Designing a nanobody against a Halostella DUF47 family protein

How can a few loops hold a largely helical surface where acidic side chains lie among nonpolar ones? Covering nonpolar groups releases ordered water, but burying a charge without a partner is costly. That is the problem posed by this site on a DUF47 family protein from Halostella. All structures and binding outcomes here come from computation, and none has been measured.

Target sequence: MAETVHADALADTVTEFLSALVDGTDLLRTAAETYGTDPAAFDRAVDRLCRLESRCDELVADIRRSVTDEMPPSFARPYLFSGGLVEVVVAADRVVSTAETVAKELSAMRPDLDDAVLAGLRQMSWHAHDATRHLAAVFEGSVFDDPDETEFEKNSVADVEDTLSAVRRLERDCDATKYDLIRRAFDGGTTAEALAVRELVVTMDEVANAAEDAADDLASLRAKAV

Starting nanobody: QVQLQESGGGLVQAGGSLRLSCVASGRIYSQDAFVWFRQAPGKERKFVAAINIVKTKYAESVKGRFTISRDNAKNTVHLQMNSLKPEDTAVYYCHSRNNLRGKQYWGKGTQVTVSS

Co-folded model of the target and the binder:
């Protein structure tokens, strides 16, 4: 009874955290879409993302405390999974902290982006958001799995592997777009303008990289649990 | 707690269409999965279709005829059923699950009857 209540609370906290990651990258996508077209909507998206990042910091601290300080030794199964859980959650937190950084840099620098660069940045934000959506799906399907499999749970396992492939593909597409935009920026502008573009696209790509890293960590955790 | 309410069932002739809806209330996250099951009289409950944040899946017997979709703003899941056959006759159940939380919820079901 007490062990079930504790595990339920941890699972609820992780679920809220994953929802916040998805919402955070959606806010980043909204900021990229409204930049230069709707200043009020842009400012609201940046502000909401900053608040969400602060909430994620709190959730990560709660998860870490629950796993390291509050789990008794009699939860040896949770220790086998939970040590790796903290590593995955910390890796995944980089998704939202990096998303916040992109949004704040856009707000602080307010660069005059040409249409091709802005379109590419928007595309990258969508890739990062979609990668984060896939990360949440992988996380849901693998942590705290019931040992008795059902037809749906079997399909979820195969779905996890396909979803990991999607995350990797999305990161590759994001990485390719990054280099295309860097090349464009250094072709036509001042070095200072090109470096501002490089900063934004490198940091945006790191959102997708963070999602991929967390997905890879989760896949490793899942393989060891068998 | 989560409550699920199905609607849209009824009687339809073979070849017809129906659209089922499942309204979810309570604490729902975008990564929660929703599943349609069906149970014909005297038979086991069988998987029909599932949707999560990134994918849909279908039982082979309904692939190409049924479409599952989700409206997150309204917390509603739909099952569009086209080219209905008498063997599709069953009570259709909406099911919500989150493997991470170990929570499962079932609706009360809605009857679909396909006449020849």
């Amino acid at each position: 009874m007490a062990e079930t209540v504790h595990a339920d609370a941890l699972a609820d906290t992780v679920t809220e955290f994953l929802s916040a990651l998805v919402d955070g990258t959606d806010l980043l996508r909204t900021a990229a879409e409204t930049y230069g077209t709707d200043p009020a909507a842009f400012d609201r998206a940046v502000d909401r993302l900053c608040r969400l990042e602060s909430r994620c910091d709190e959730l990560v601290a709660d998860i870490r405390r629950s796993v390291t300080d509050e789990m008794p030794p009699s939860f040896a199964r949770p220790y086998l999974f939970s040590g790796g859980l903290v590593e995955v959650v910390v890796a995944a937190d980089r998704v939202v902290s990096t998303a916040e950084t992109v949004a704040k840099e856009l707000s602080a620098m307010r660069p005059d982006l040409d249409d091709a660069v802005l379109a590419g940045l928007r595309q990258m934000s969508w890739h990062a958001h979609d990668a984060t959506r896939h990360l949440a799906a992988v996380f849901e399907g693998s942590v705290f799995d019931d040992p008795d499999e059902t037809e749906f749970e079997k399909n979820s396992v195969a779905d996890v592997e396909d979803t990991l492939s999607a995350v990797r593909r999305l990161e590759r597409d994001c990485d390719a777009t990054k280099y295309d935009l860097i090349r464009r920026a250094f072709d036509g502008g001042t070095t200072a303008e090109a470096l501002a573009v490089r900063e934004l696209v490198v940091t945006m790509d790191e959102v997708a990289n963070a999602a991929e890293d967390a997905a890879d960590d989760l896949a490793s955790l899942r393989a060891k649990a068998v | 707690q989560v409550q699920l309410q199905e609607s849209g069932g009824g009687l339809v002739q073979a070849g017809g269409s129906l659209r089922l809806s499942c309204v979810a209330s309570g604490r729902i996250y975008s990564q929660d999965a929703f599943v349609w099951f069906r149970q014909a009289p005297g038979k086991e409950r069988k998987f029909v279709a599932a949707i999560n944040i990134v994918k849909t899946k279908y039982a082979e017997s309904v692939k190409g005829r049924f479409t599952i979709s989700r409206d997150n703003a309204k917390n509603t899941v739909h099952l569009q059923m086209n080219s209905l056959k008498p063997e599709d006759t069953a009570v259709y159940y909406c099911h919500s699950r989150n493997n991470l939380r170990g929570k499962q919820y079932w609706g009360k079901g809605t009857q679909v009857t396909v006449s020849s």

Residues are numbered sequentially along each chain, without an antibody numbering scheme. Every replacement is in one of the nanobody's binding loops, CDR1, CDR2 or CDR3. Each mutant is made from and compared with the baseline, the best design so far.

1. What does V54Y in CDR2 do? Result: The modelled interface deteriorates sharply. The binder's V54 rests against target R133, H134 and A137, whereas the tyrosine mutant has no reliably placed complex. A large ring may not fit here, but there are no dependable new contacts to confirm that.

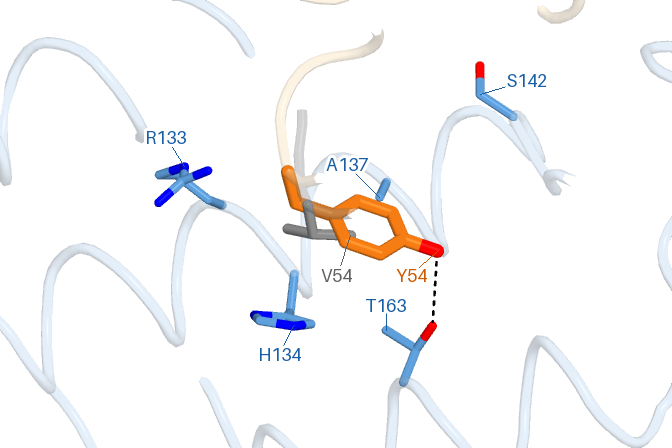
V54Y with target R133, H134 and A137, showing the old side chain in gray, the new one in orange and target residues in blue. Each close-up shows one of several predicted models, with close polar atoms joined by dashes; the description keeps to bonds found in a majority of the models.

2. How does Q31F in CDR1 fare? Result: It is predicted to strengthen binding. The glutamine donates a hydrogen bond to the backbone of target T15. Phenylalanine gives that up and lies across target T15, L18, S19, A136 and E140. Covering this partly nonpolar patch between helices is probably worth more than the lost bond. Q31F joins the baseline.

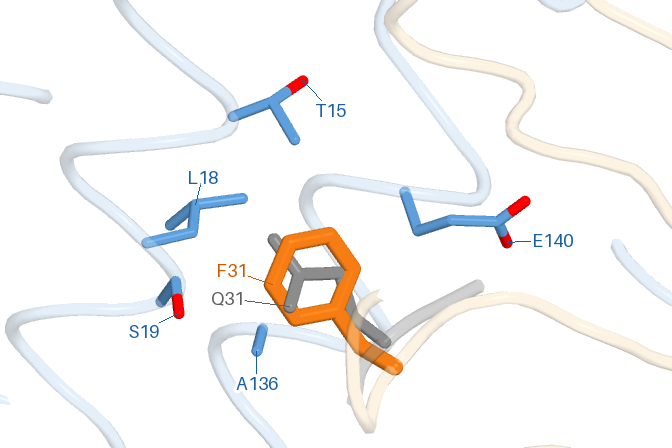
Q31F with target T15, L18, S19, A136 and E140.

3. What follows from L100I in CDR3? Result: Computed binding goes up. In the baseline, leucine touches target L18, F139 and E140. Isoleucine keeps F139 and E140, exchanges L18 for A11 and V14, and hydrogen-bonds through its backbone to target R77. The isomers are similarly hydrophobic, so branching nearer the backbone presumably seats the loop better. L100I is carried forward.

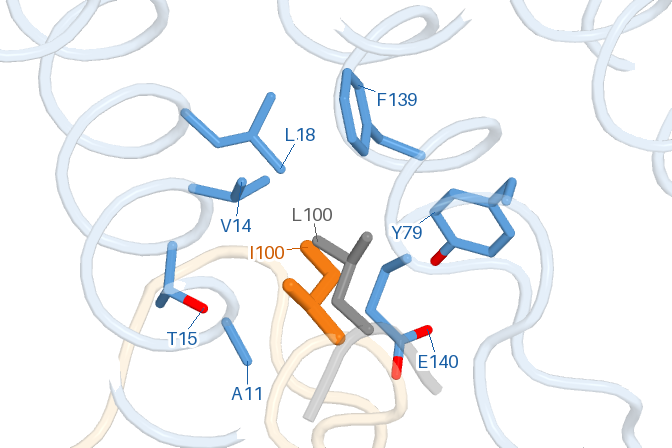
L100I with target A11, V14, L18, F139 and E140.

4. What is the effect of R27H+S30Y in CDR1? Result: The pair is expected to hurt. The binder's R27 forms a salt bridge with target D12, while histidine finds no lasting partner. Serine at 30 only grazes target V22; tyrosine leans on it and hydrogen-bonds to target D23 and the backbone of S19. Binder V54 also gains target A137. The lost charge pair may outweigh these gains, though neither replacement is tested alone.

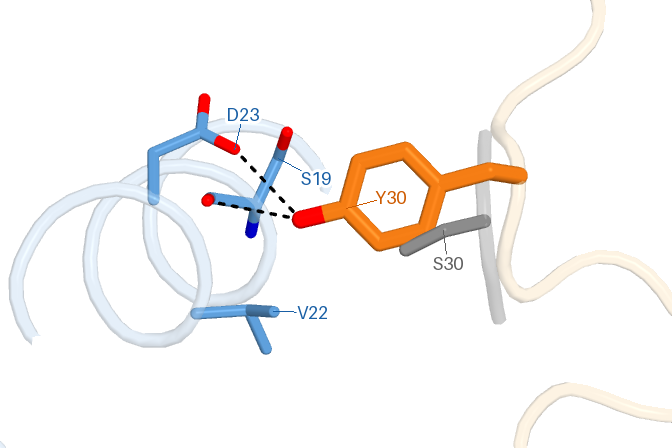
S30Y with target S19, V22 and D23.

5. How does V54D in CDR2 combined with R101H in CDR3 compare? Result: The modelled interaction gets much weaker. Valine at 54 contacts target R133 and H134; aspartate loses R133 and hydrogen-bonds to H134 and T163. Histidine at 101 keeps the arginine's contacts with target T15 and R77, but trades its salt bridge to D12 for a hydrogen bond and packing. Stripping water from the new aspartate could be costly, although the two effects cannot be separated.

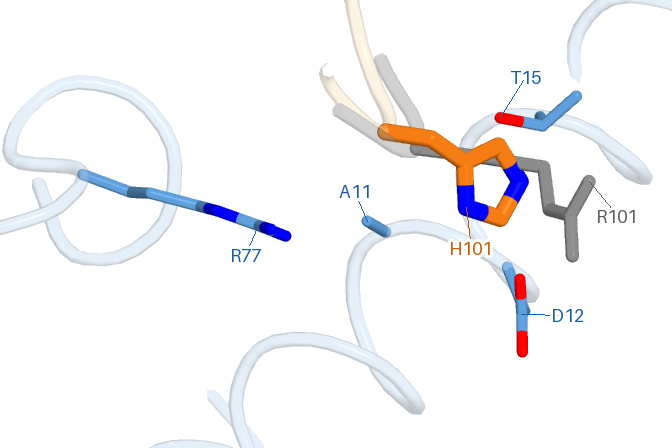
R101H with target A11, D12, T15 and R77.

6. What happens with Y29F in CDR1? Result: Computed binding is essentially unchanged. Both rings lie against target T15 and S19, which suggests that the hydroxyl contributes little. New contacts elsewhere, from binder F47, K57 and N99 to target P147, D145 and S142 respectively, bring no net benefit. The baseline keeps tyrosine.

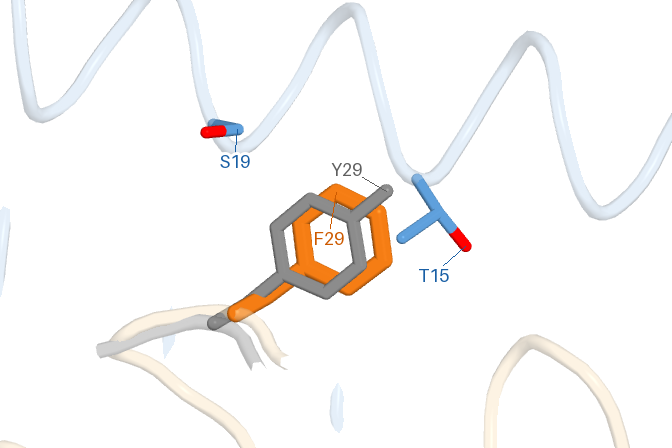
Y29F with target T15 and S19.

7. Where does F31L in CDR1 lead? Result: The modelled interface deteriorates. Leucine retains the ring's contacts with target T15, L18, A136 and E140, and meets S19 through a backbone hydrogen bond instead of packing. The nanobody shifts, gaining contacts with target E16, A137 and F152, but binder K55 loses its salt bridge to target D162 and binder I100 leaves target F139. A broad, flat ring seems to hold the arrangement better than a smaller hydrophobic group.

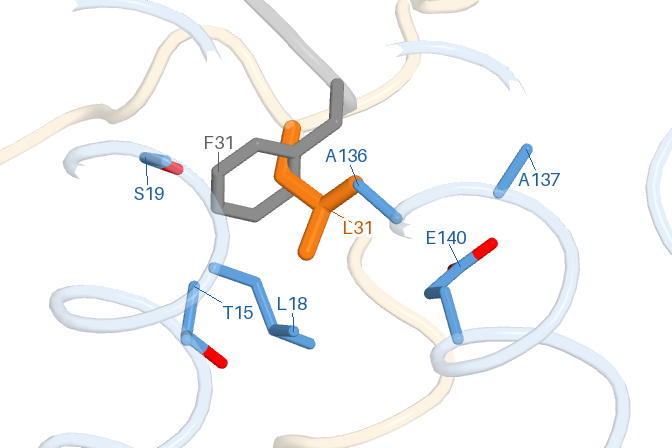
F31L with target T15, L18, S19, A136 and E140.

8. What does R97H in CDR3 do? Result: It is predicted to weaken binding. In this baseline, arginine hydrogen-bonds to the backbone of target V143, while histidine merely brushes target E140 and F152. The salt bridge from binder K55 to target D162 also disappears. Shorter and mostly uncharged, histidine probably lacks the reach and charge that suit this acidic region.

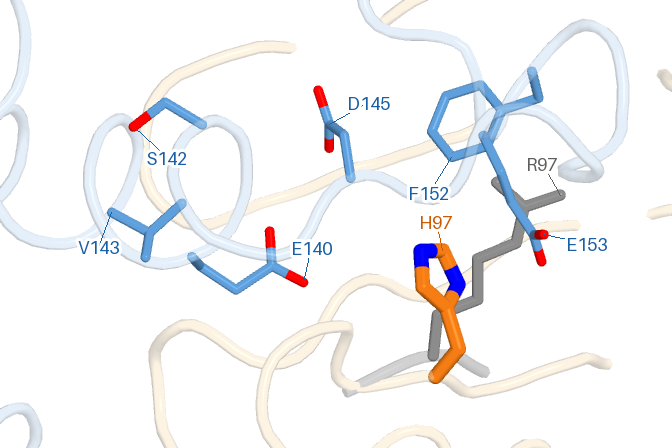
R97H with target E140, V143, F152 and E153.

9. How does A33V in CDR1 together with K55R in CDR2 fare? Result: The modelled interaction gets stronger. Alanine at 33 skims target E140, S142 and F144, and valine skims only E140. Lysine at 55 forms salt bridges with target D159 and D162, whereas arginine hydrogen-bonds to T163. These contacts do not readily explain the gain, and neither replacement can be credited alone. Both enter the baseline.

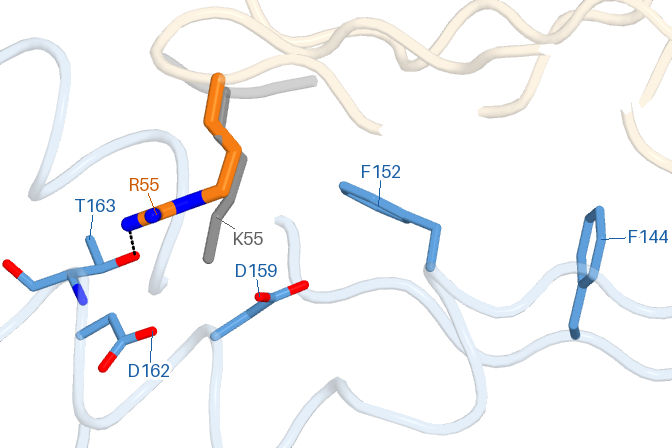
K55R with target D159, D162 and T163.

10. What is the effect of Y29L in CDR1? Result: Computed binding goes down steeply. Tyrosine spans target T15 and S19, but leucine reaches only T15. Elsewhere, binder R55 swaps its hydrogen bond to target T163 for a salt bridge with D159, and binder I100 gains target T15. Since phenylalanine is tolerated at 29, the aromatic ring appears to be what matters.

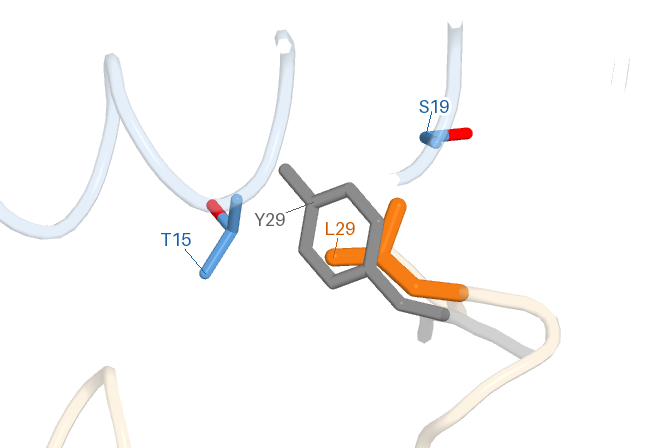
Y29L with target T15 and S19.

11. What follows from F31N in CDR1 with R55K in CDR2? Result: This mutant is expected to hurt binding greatly. Phenylalanine covers target T15, L18, S19 and A136, while asparagine makes only glancing contact with T15, L18 and E140. Position 55 trades its hydrogen bond to target T163 for a salt bridge with D159. Binder Y29 loses target S19, and new contacts with target A137 and D8 do not compensate. Losing the ring is a plausible cause, though the lysine may contribute.

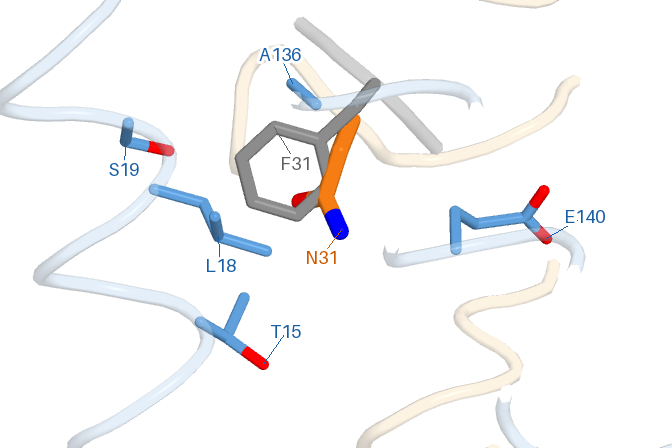
F31N with target T15, L18, S19, A136 and E140.

12. And if F31N is paired with I100L in CDR3? Result: The modelled interface deteriorates severely. Asparagine again gives up the ring's packing, and binder Y29 again loses target S19. Isoleucine at 100 sits against target V14, F139 and E140, whereas leucine contacts V143 instead. The outcome agrees with the earlier preferences for phenylalanine and isoleucine, without showing how much each accounts for.

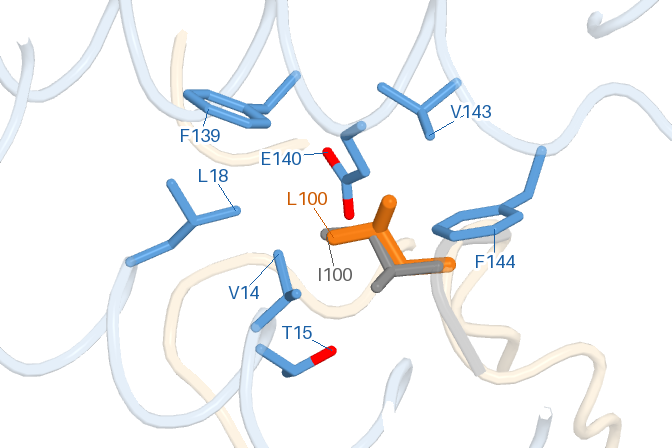
I100L with target V14, F139, E140 and V143.

13. How does V54T+R55I in CDR2 compare? Result: The modelled interaction gets weaker. Threonine, shaped much like valine, preserves the contacts with target R133 and H134. Isoleucine loses the arginine's hydrogen bond to target T163 and lies against D159, while binder N99 gains a hydrogen bond to the backbone of target E140. A hydrocarbon beside a carboxylate is a likely mismatch, but threonine's added polarity could also matter.

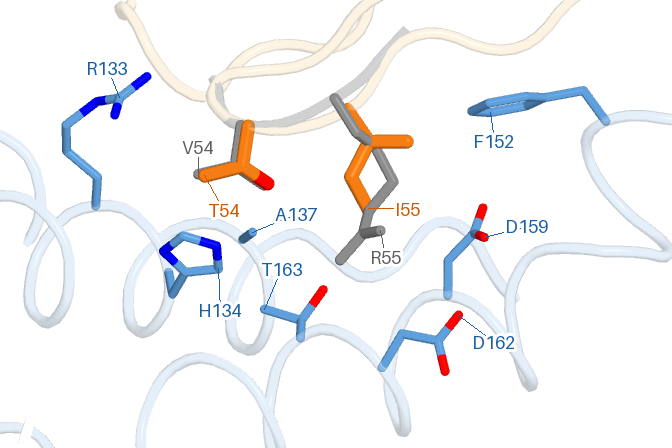
V54T+R55I with target R133, H134, D159 and T163.

14. What happens with R101L in CDR3? Result: Predicted binding holds about level. Leucine forfeits the salt bridge with target D12 but lies along A11, D12 and T15, and the backbone hydrogen bond to target R77 survives. Packing apparently can substitute for this charge pair, which points suspicion toward V54D in mutant 5 without settling it. Arginine stays in the baseline.

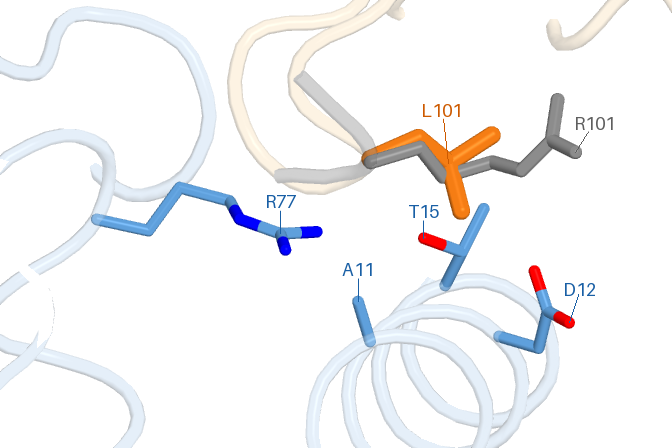
R101L with target A11, D12, T15 and R77.

15. What does N98T in CDR3 do? Result: Computed binding goes down. Asparagine lightly touches target T15 and E140, and threonine only E140, while binder R101 gains target A11. Such small differences do not explain the loss. An effect on the loop's shape is possible.

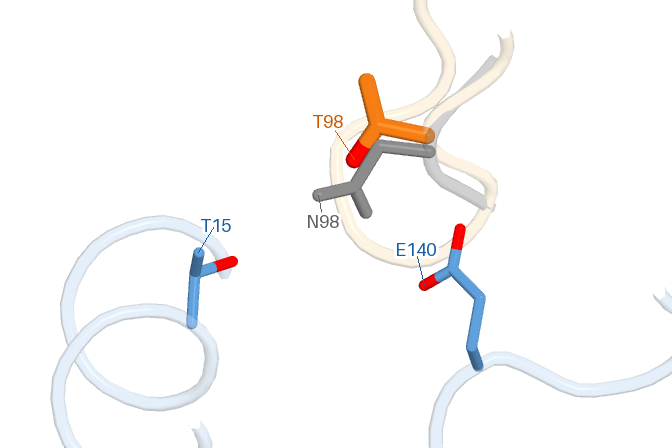
N98T with target T15 and E140.

16. How does G102S in CDR3 fare? Result: The modelled interface neither improves nor deteriorates appreciably. Glycine and serine both just graze target R77. Binder R55 and R101 gain target V157 and A11 respectively, while binder K57 loses target F152. This peripheral position seems to have room for a small side chain, and the baseline retains glycine.

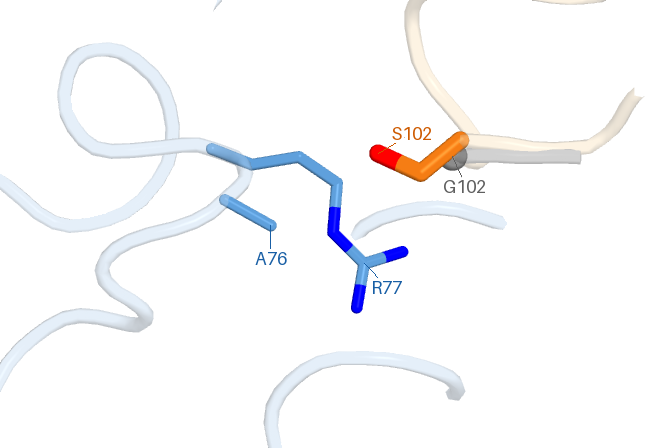
G102S with target A76 and R77.

17. What is the effect of I53L in CDR2? Result: The replacement is predicted to weaken binding. Isoleucine fits against target V22, R133 and A137, with a backbone hydrogen bond to R133. Leucine keeps only the R133 contacts, and binder R97 loses a salt bridge to target E153. As at position 100, the location of the branch appears to decide how well the side chain fits.

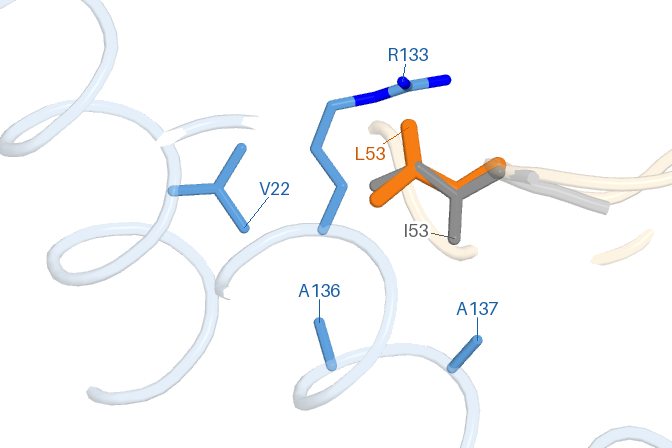
I53L with target V22, R133, A136 and A137.

The best design overall is mutant 9, which carries Q31F+A33V+K55R+L100I relative to the start. Its computed binding is far stronger than that of the starting nanobody, and its interface is modelled with confidence.

Final nanobody: QVQLQESGGGLVQAGGSLRLSCVASGRIYSFDVFVWFRQAPGKERKFVAAINIVRTKYAESVKGRFTISRDNAKNTVHLQMNSLKPEDTAVYYCHSRNNIRGKQYWGKGTQVTVSS

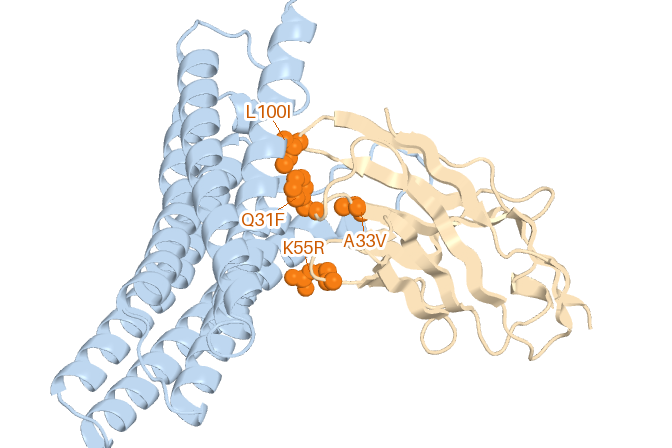
The whole final complex, with the target in pale blue, the binder in pale orange and side chains that differ from the start as orange spheres.

What does this target want from a binder? The predictions favor well-fitted nonpolar side chains on its helices. Binder position 31 does best with phenylalanine over target T15, L18, S19 and A136, and position 29 with either tyrosine or phenylalanine over target T15 and S19. Isoleucine is preferred at binder 53, against target V22, R133 and A137, and at binder 100, against target V14, F139 and E140. Valine remains the best option tried at binder 54, beside target R133 and H134.

Around this packing, the predictions favor long, basic side chains. In the final model, binder R27 pairs with target D12, binder R97 with target E149 and E153, and binder K57 with target D159, while binder R55 hydrogen-bonds to target T163. The evidence for R27 and R55 comes only from combined replacements, as does that for V33, and K57 is never varied. Binder 101 accepts arginine or leucine, each keeping the backbone hydrogen bond to target R77.

The computed outcomes argue against leucine at binder positions 29, 31, 53 and 100, tyrosine at 54, histidine at 97 and threonine at 98. Less directly, they also argue against a small polar side chain at 31 or an acidic one at 54.